# Nanobody side chains at the surface of a UbiK family protein

Target, an accessory factor UbiK family protein from Candidatus Pelagibacterales: MNNYKKVINDFVNLFQLGILTAKDIKQEISNIIQFKKEKIMHHFNNSSQEDLRELKNKINKLNLEIERLKKLVRKR

Starting binder, a nanobody (VHH): EVQLQASGGGLVQAGGSLRLSCAASRSISDFYAMGWYRQAPGKQRELVASIFYNGRINYPDSVKGRFAISRDNAENTVYLQMNSLKPEDTAVYYCNTIDADLRSFWGQGTQVTVSS

Predicted starting complex, target first:
Amino acid sequence: MNNYKKVINDFVNLFQLGILTAKDIKQEISNIIQFKKEKIMHHFNNSSQEDLRELKNKINKLNLEIERLKKLVRKR
Amino acid sequence: EVQLQASGGGLVQAGGSLRLSCAASRSISDFYAMGWYRQAPGKQRELVASIFYNGRINYPDSVKGRFAISRDNAENTVYLQMNSLKPEDTAVYYCNTIDADLRSFWGQGTQVTVSS
């Protein structure tokens, strides 16, 4: 309830300020929600890319260690 | 948190041009909307240009065709090109931004004076 009422009041204030001149208030609320979703998705994508790079680095380190151990075992 | 610095005002003869600049202290891609307003003595502040995150632009009829808003995301700067200036364009001009939480941020004004 307070979140819905706050969103409506914030939109009315922006319209009264003249920043938003859209004739369809419903469409403008949808645009604001989509913008927030895009910002949230951008944050998640950046986090996922960093995690993936970290995982690749760990896999590379393990592969190098496996090759080193293989050489030690062969040299009896 | 967000600081806006408006500049580029001055004295110009009617028919002349000015370009206003509004530099932001953080990435302007973070804002839902950005705009320019003006206030003449004894009058209410009025919007003269707005640009939204998706590139949509609006102007009131009083400046349409004469003013052009633009932005440069790499410079974190919003511009207002004012052409064919008239004495009635004389005012203090302010830039404003709205973030994703609908918080409004205002810059200091820059004086534009158009002489006849």

The site spans two helical stretches of the target, Lys6 to Leu17 and Glu28 to Glu38, and the loop residues Gly18 to Thr21 between them. Numbering is sequential along each chain and follows no antibody scheme.

All complexes here are computed models, and all outcomes are predictions drawn from them rather than measurements. Each candidate is built on the best design so far, called the reference, and compared with it. The first reference is the starting nanobody, which cannot be placed reliably on the target.

## The three binding loops

N96L, in CDR3, leaves predicted binding about the same. Exchanging a polar amide for a hydrocarbon side chain does not give the binder a defined position, and Asn96 stays.

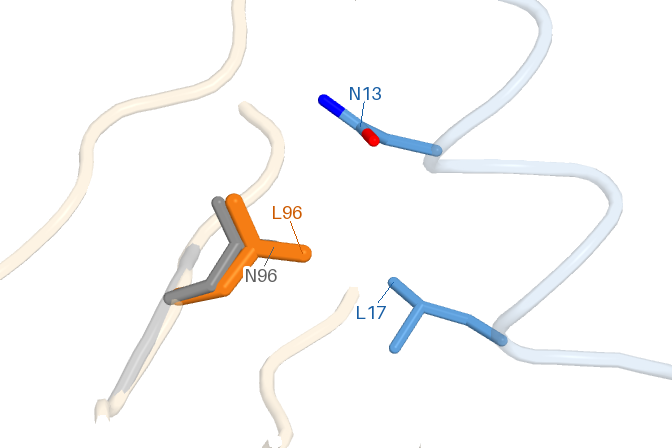
N96L near target Asn13 and Leu17, with the old binder laid onto the new pose; the old side chain is gray, the new one orange and target residues blue. These views use one predicted model apiece and draw its polar contacts as dashes; a bond that most other predictions lack is treated as absent in the text.

Y32F, in CDR1, is neither favored nor disfavored by the calculation. The binder's placement is uncertain with or without the ring's hydroxyl, so the replacement is not kept.

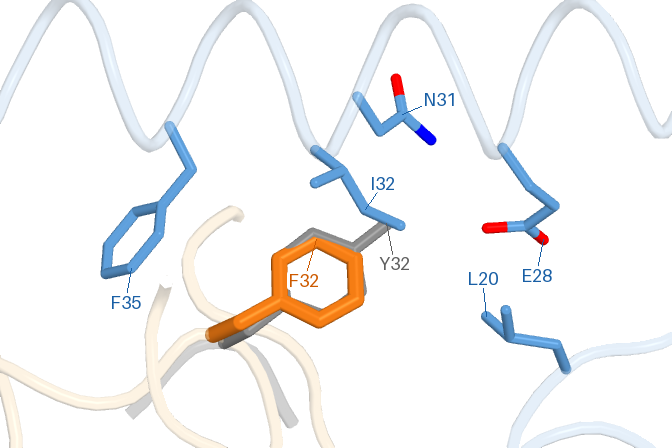
Y32F with target Leu20, Glu28, Asn31, Ile32 and Phe35.

Y32F+Y53W+N58R is predicted to bind better and becomes the reference. A defined interface now appears. Binder Phe32 nestles against target Leu20, Ile32 and Phe35, a hydrophobic group well suited to a phenyl ring. In CDR2, Trp53 lies against target Asn31, Gln34 and Phe35 and hydrogen-bonds to Glu38.

Binder Arg58 adds a hydrogen bond to the backbone of target Ile19, contact with Thr21 and a salt bridge to Glu28. Y32F was not enough alone, but no single replacement can be given the credit.

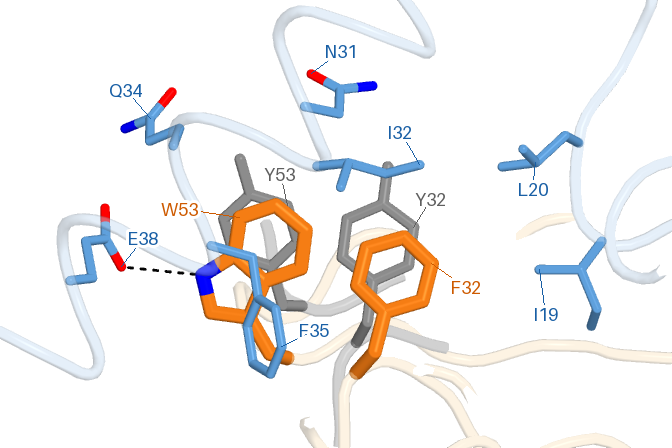
Y32F+Y53W with target Ile19, Leu20, Asn31, Ile32, Gln34, Phe35 and Glu38.

## Along the target's first helix and loop

F52L+I98L+D101E is expected to reduce affinity sharply. In the reference, binder Phe52 rests on target Ile19 and binder Ile98 on target Leu14, while Asp101 in CDR3 only grazes target Lys6, Asp10 and Lys36. The candidate has no reliable placement. Reshaping two hydrophobic contacts together may be responsible, though the three replacements cannot be separated.

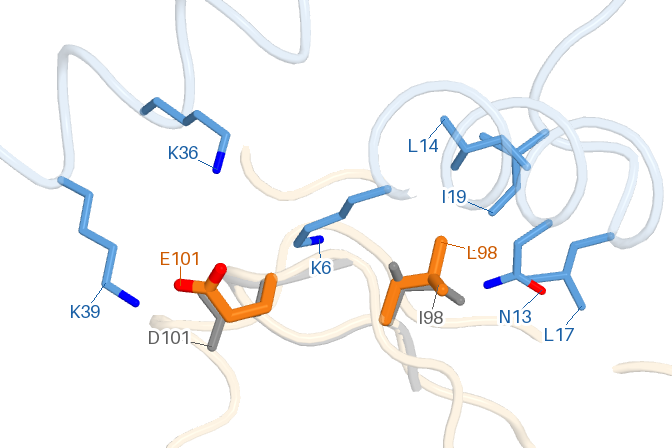
I98L+D101E with target Lys6, Asn13, Leu14, Leu17, Ile19, Lys36 and Lys39.

L102N, in CDR3, is predicted to bind worse than the reference. Binder Leu102 sits against target Asp10 and Leu14, and with asparagine the binding position becomes uncertain. Lost nonpolar contact may matter in this particular sequence, and the reference keeps its leucine.

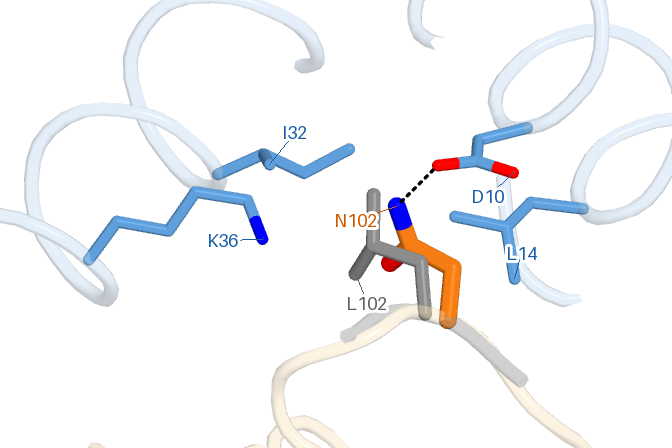
L102N with target Asp10, Leu14, Ile32 and Lys36.

S104T makes little difference to expected affinity. Binder Ser104 just brushes target Leu17, whereas threonine, with its extra methyl group, presses against it and hydrogen-bonds to target Asn13. The added contacts bring no clear benefit, so serine stays.

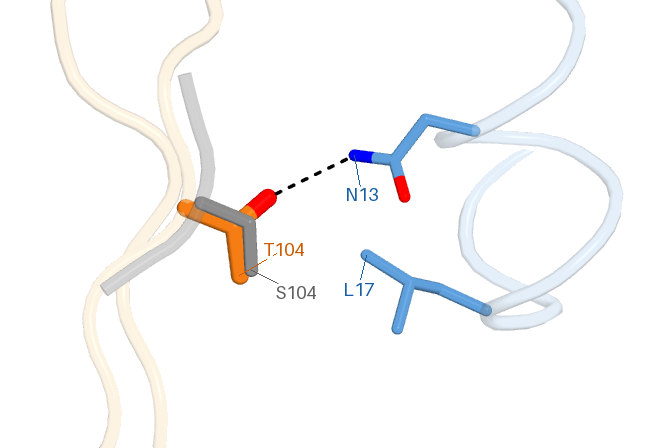
S104T with target Asn13 and Leu17.

The calculation strongly disfavors F52P. The CDR2 ring that covered target Ile19 is gone, and the binder no longer settles into a defined position. Proline also restricts the backbone and lacks an amide hydrogen, so both lost packing and a distorted loop are plausible causes. Phe52 is retained.

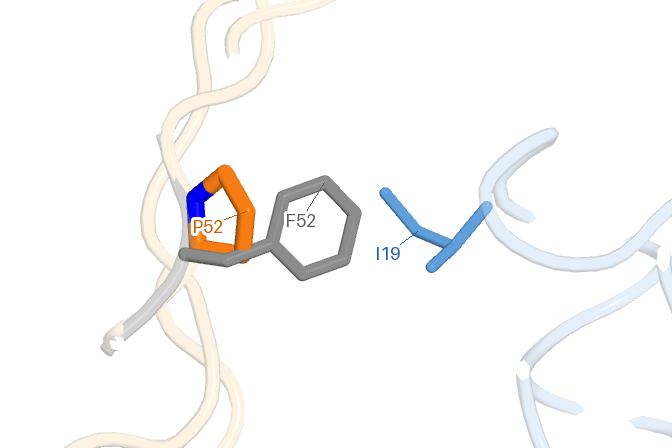
F52P with target Ile19.

## Around the rim of the interface

F31H, in CDR1, is expected to enhance affinity and is carried forward. Both phenylalanine and histidine make only glancing contact with target Phe35, so direct contacts do not explain the gain. The neighboring binder residue Asp30 now meets target Lys39, which suggests that the smaller, more polar ring may act by letting CDR1 adjust.

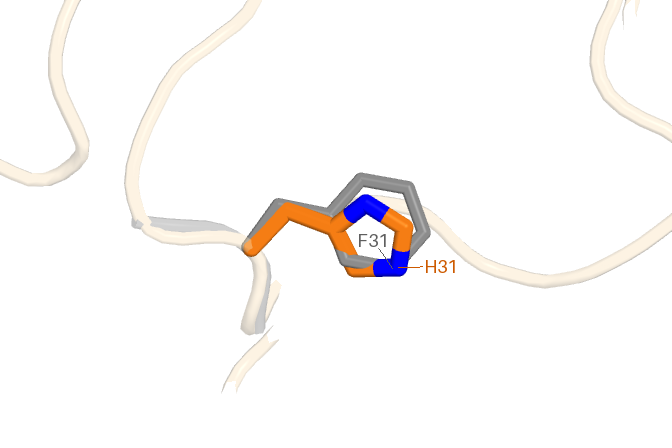
F31H, with no target residue close enough to be drawn.

With S50I, in CDR2, the candidate is predicted to bind worse. Isoleucine sits against target Ile19, which serine hardly reaches. Binder Arg56 also gains a salt bridge to target Glu28, Arg58 a hydrogen bond to the target's Gly18 backbone, and Ile98 contact with target Leu17.

However, binder Asp30, Phe32 and Leu47 lose their contacts with target Lys39, Leu20 and Gly18, respectively. The added bulk seems to shift the interface at a net cost, and Ser50 stays.

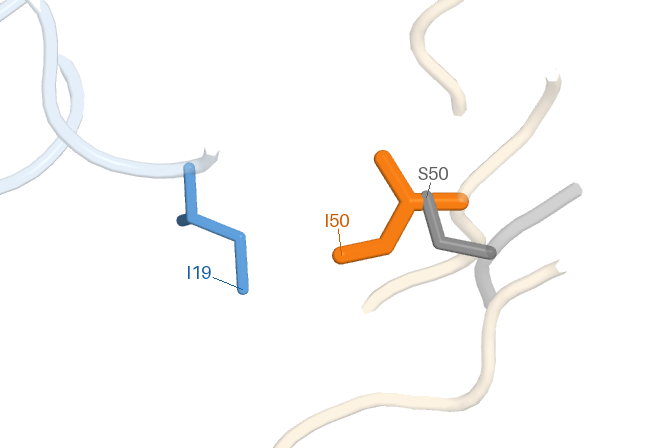
S50I with target Ile19.

S104P is about neutral in the calculation and is not adopted. Proline makes fuller contact with target Leu17 than serine does. Elsewhere, binder Arg56 hydrogen-bonds to target Asn31 and binder Leu102 reaches target Phe35. As with threonine, position 104 appears to accept another small side chain without benefiting from it.

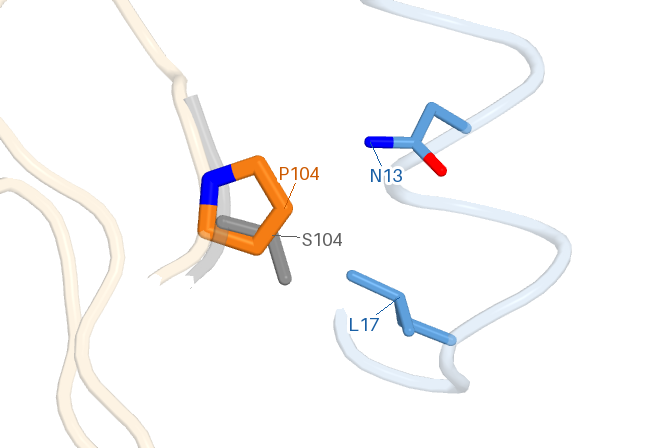
S104P with target Asn13 and Leu17.

## Between the target's helices and beside Glu28

F32I+R56N+I98W is predicted to bind far worse. In the reference, binder Phe32 contacts target Leu20, Ile32 and Phe35, binder Ile98 contacts target Leu14, and binder Arg56 skims target Asn31. The candidate cannot be placed with confidence. Removing a ring from one hydrophobic contact while adding a large one at another may spoil the fit, but no single replacement is isolated.

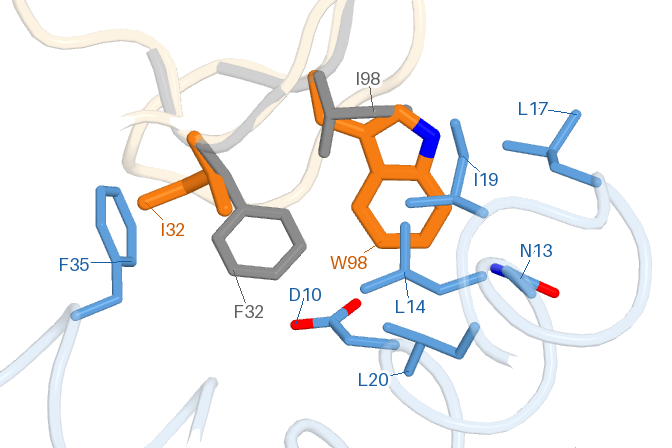
F32I+I98W laid onto the reference pose, with target Asp10, Asn13, Leu14, Leu17, Ile19, Leu20 and Phe35.

R58K is expected to reduce affinity. Lysine keeps the salt bridge to target Glu28, and binder Arg56 gains one too, but the hydrogen bond to the target's Ile19 backbone is lost. Positive charge alone therefore seems insufficient. Arginine, which stays, has a broad guanidinium group that can donate hydrogen bonds to well-separated partners.

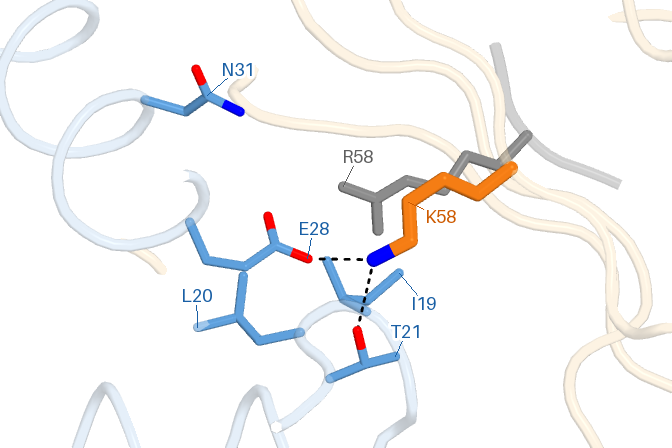
R58K with target Ile19, Leu20, Thr21, Glu28 and Asn31.

L102Y leaves predicted affinity essentially unchanged. In the current reference, binder Leu102 touches target Asp10, Leu14 and Ile32. Tyrosine keeps these contacts, extends to target Phe35 and Lys36, and hydrogen-bonds to the Ile32 backbone, while binder Asp101 forms a salt bridge with target Lys36. The cost of removing water from polar groups may offset these gains. The reference is unchanged.

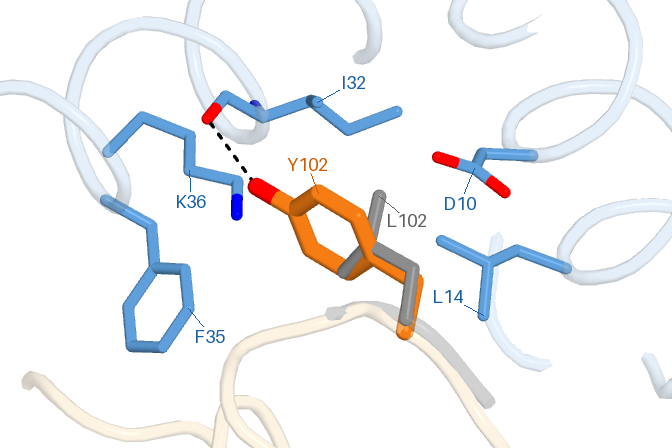
L102Y with target Asp10, Leu14, Ile32, Phe35 and Lys36.

F32M is heavily disfavored by the calculation. With methionine in place of the ring that meets target Leu20, Ile32 and Phe35, the binder has no dependable position. Methionine is hydrophobic too, so this patch probably needs the flat, rigid shape of Phe32, which is retained.

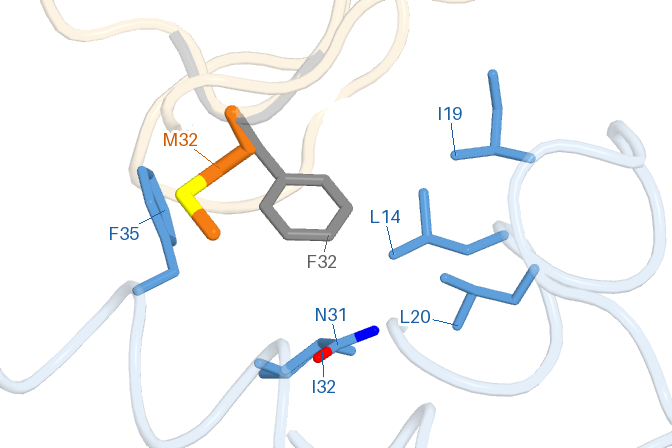
F32M laid onto the reference pose, with target Leu14, Ile19, Leu20, Asn31, Ile32 and Phe35.

L102N, now tried with His31 in the binder, is predicted to bind better and joins the reference. Asparagine gives up leucine's contacts with target Leu14 and Ile32 but stays against Asp10 and hydrogen-bonds to it, a natural pairing for an amide and an acidic residue.

Binder Phe52 gains contact with target Leu20, and binder Arg58 a hydrogen bond to the target's Gly18 backbone. The salt bridge to target Glu28 passes from binder Arg58 to Arg56, while binder Asp30 and Leu47 lose touch with target Lys39 and Gly18. Only F31H separates this candidate from the disfavored L102N candidate, so the value of a replacement can depend on another loop.

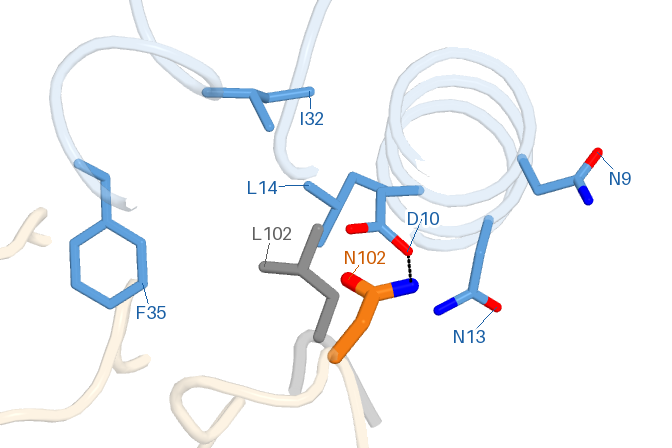
L102N with target Asn9, Asp10, Asn13, Leu14, Ile32 and Phe35.

R56H is favored by the calculation and is kept. Binder Arg56 formed a salt bridge with target Glu28, whereas histidine makes no lasting target contact. Binder Arg58 recovers that salt bridge and releases the target's Gly18 backbone. One reading is that the two arginines competed for one carboxylate, and that Arg58 is the better partner.

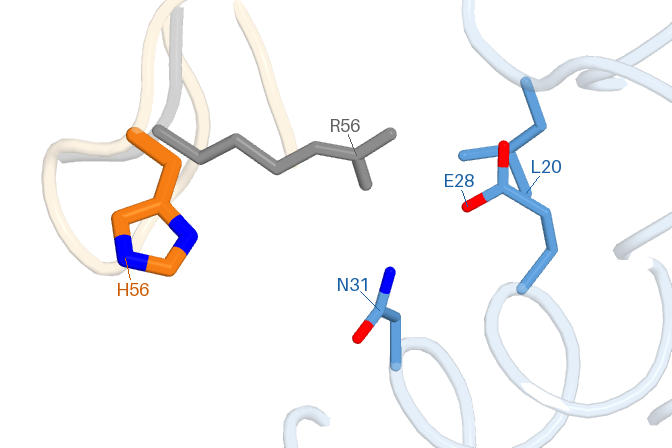
R56H with target Leu20, Glu28 and Asn31.

## The whole interface

The best design carries F31H+Y32F+Y53W+R56H+N58R+L102N. It is predicted to bind far better than the starting nanobody, with moderate confidence in the modeled interface.

Its sequence: EVQLQASGGGLVQAGGSLRLSCAASRSISDHFAMGWYRQAPGKQRELVASIFWNGHIRYPDSVKGRFAISRDNAENTVYLQMNSLKPEDTAVYYCNTIDADNRSFWGQGTQVTVSS

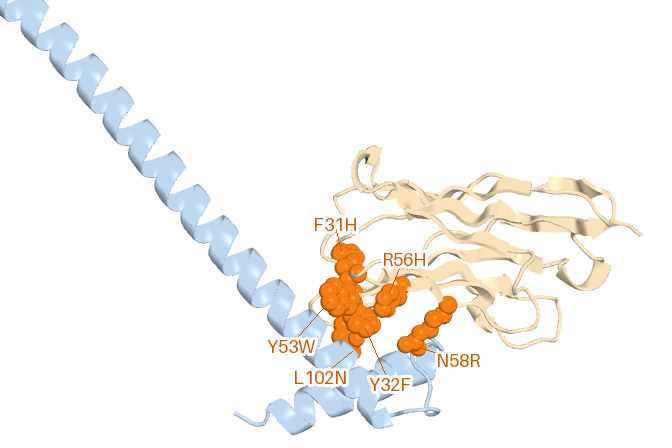
The final complex, with the target pale blue, the binder pale orange and the side chains that differ from the start as orange spheres.

The predictions favor a binder that covers the target's hydrophobic residues with closely fitting side chains. Binder Phe32 is central, touching target Leu14, Leu20, Ile32 and Phe35. In CDR2, Phe52 covers target Ile19 and Leu20, and Trp53 lies along target Gln34, Phe35 and Glu38. In CDR3, Ile98 meets target Leu14, Leu17 and Ile19, and Ala100 meets target Phe35. The framework adds Leu47 against target Ile19, and Tyr37 and Trp106 against target Leu17, whose backbone also hydrogen-bonds to Tyr37.

Around this core, the calculation prefers arginine at binder position 58, linking target Glu28 to the Ile19 backbone, and histidine at 31 and 56. Asparagine at 102, facing target Asp10, is favored once His31 is present. The predictions argue against giving up the binder's rings at 32 and 52, putting bulky isoleucine at 50 or substituting lysine at 58. Extra contacts from tyrosine at 102, or from threonine or proline at 104, bring no expected gain in affinity.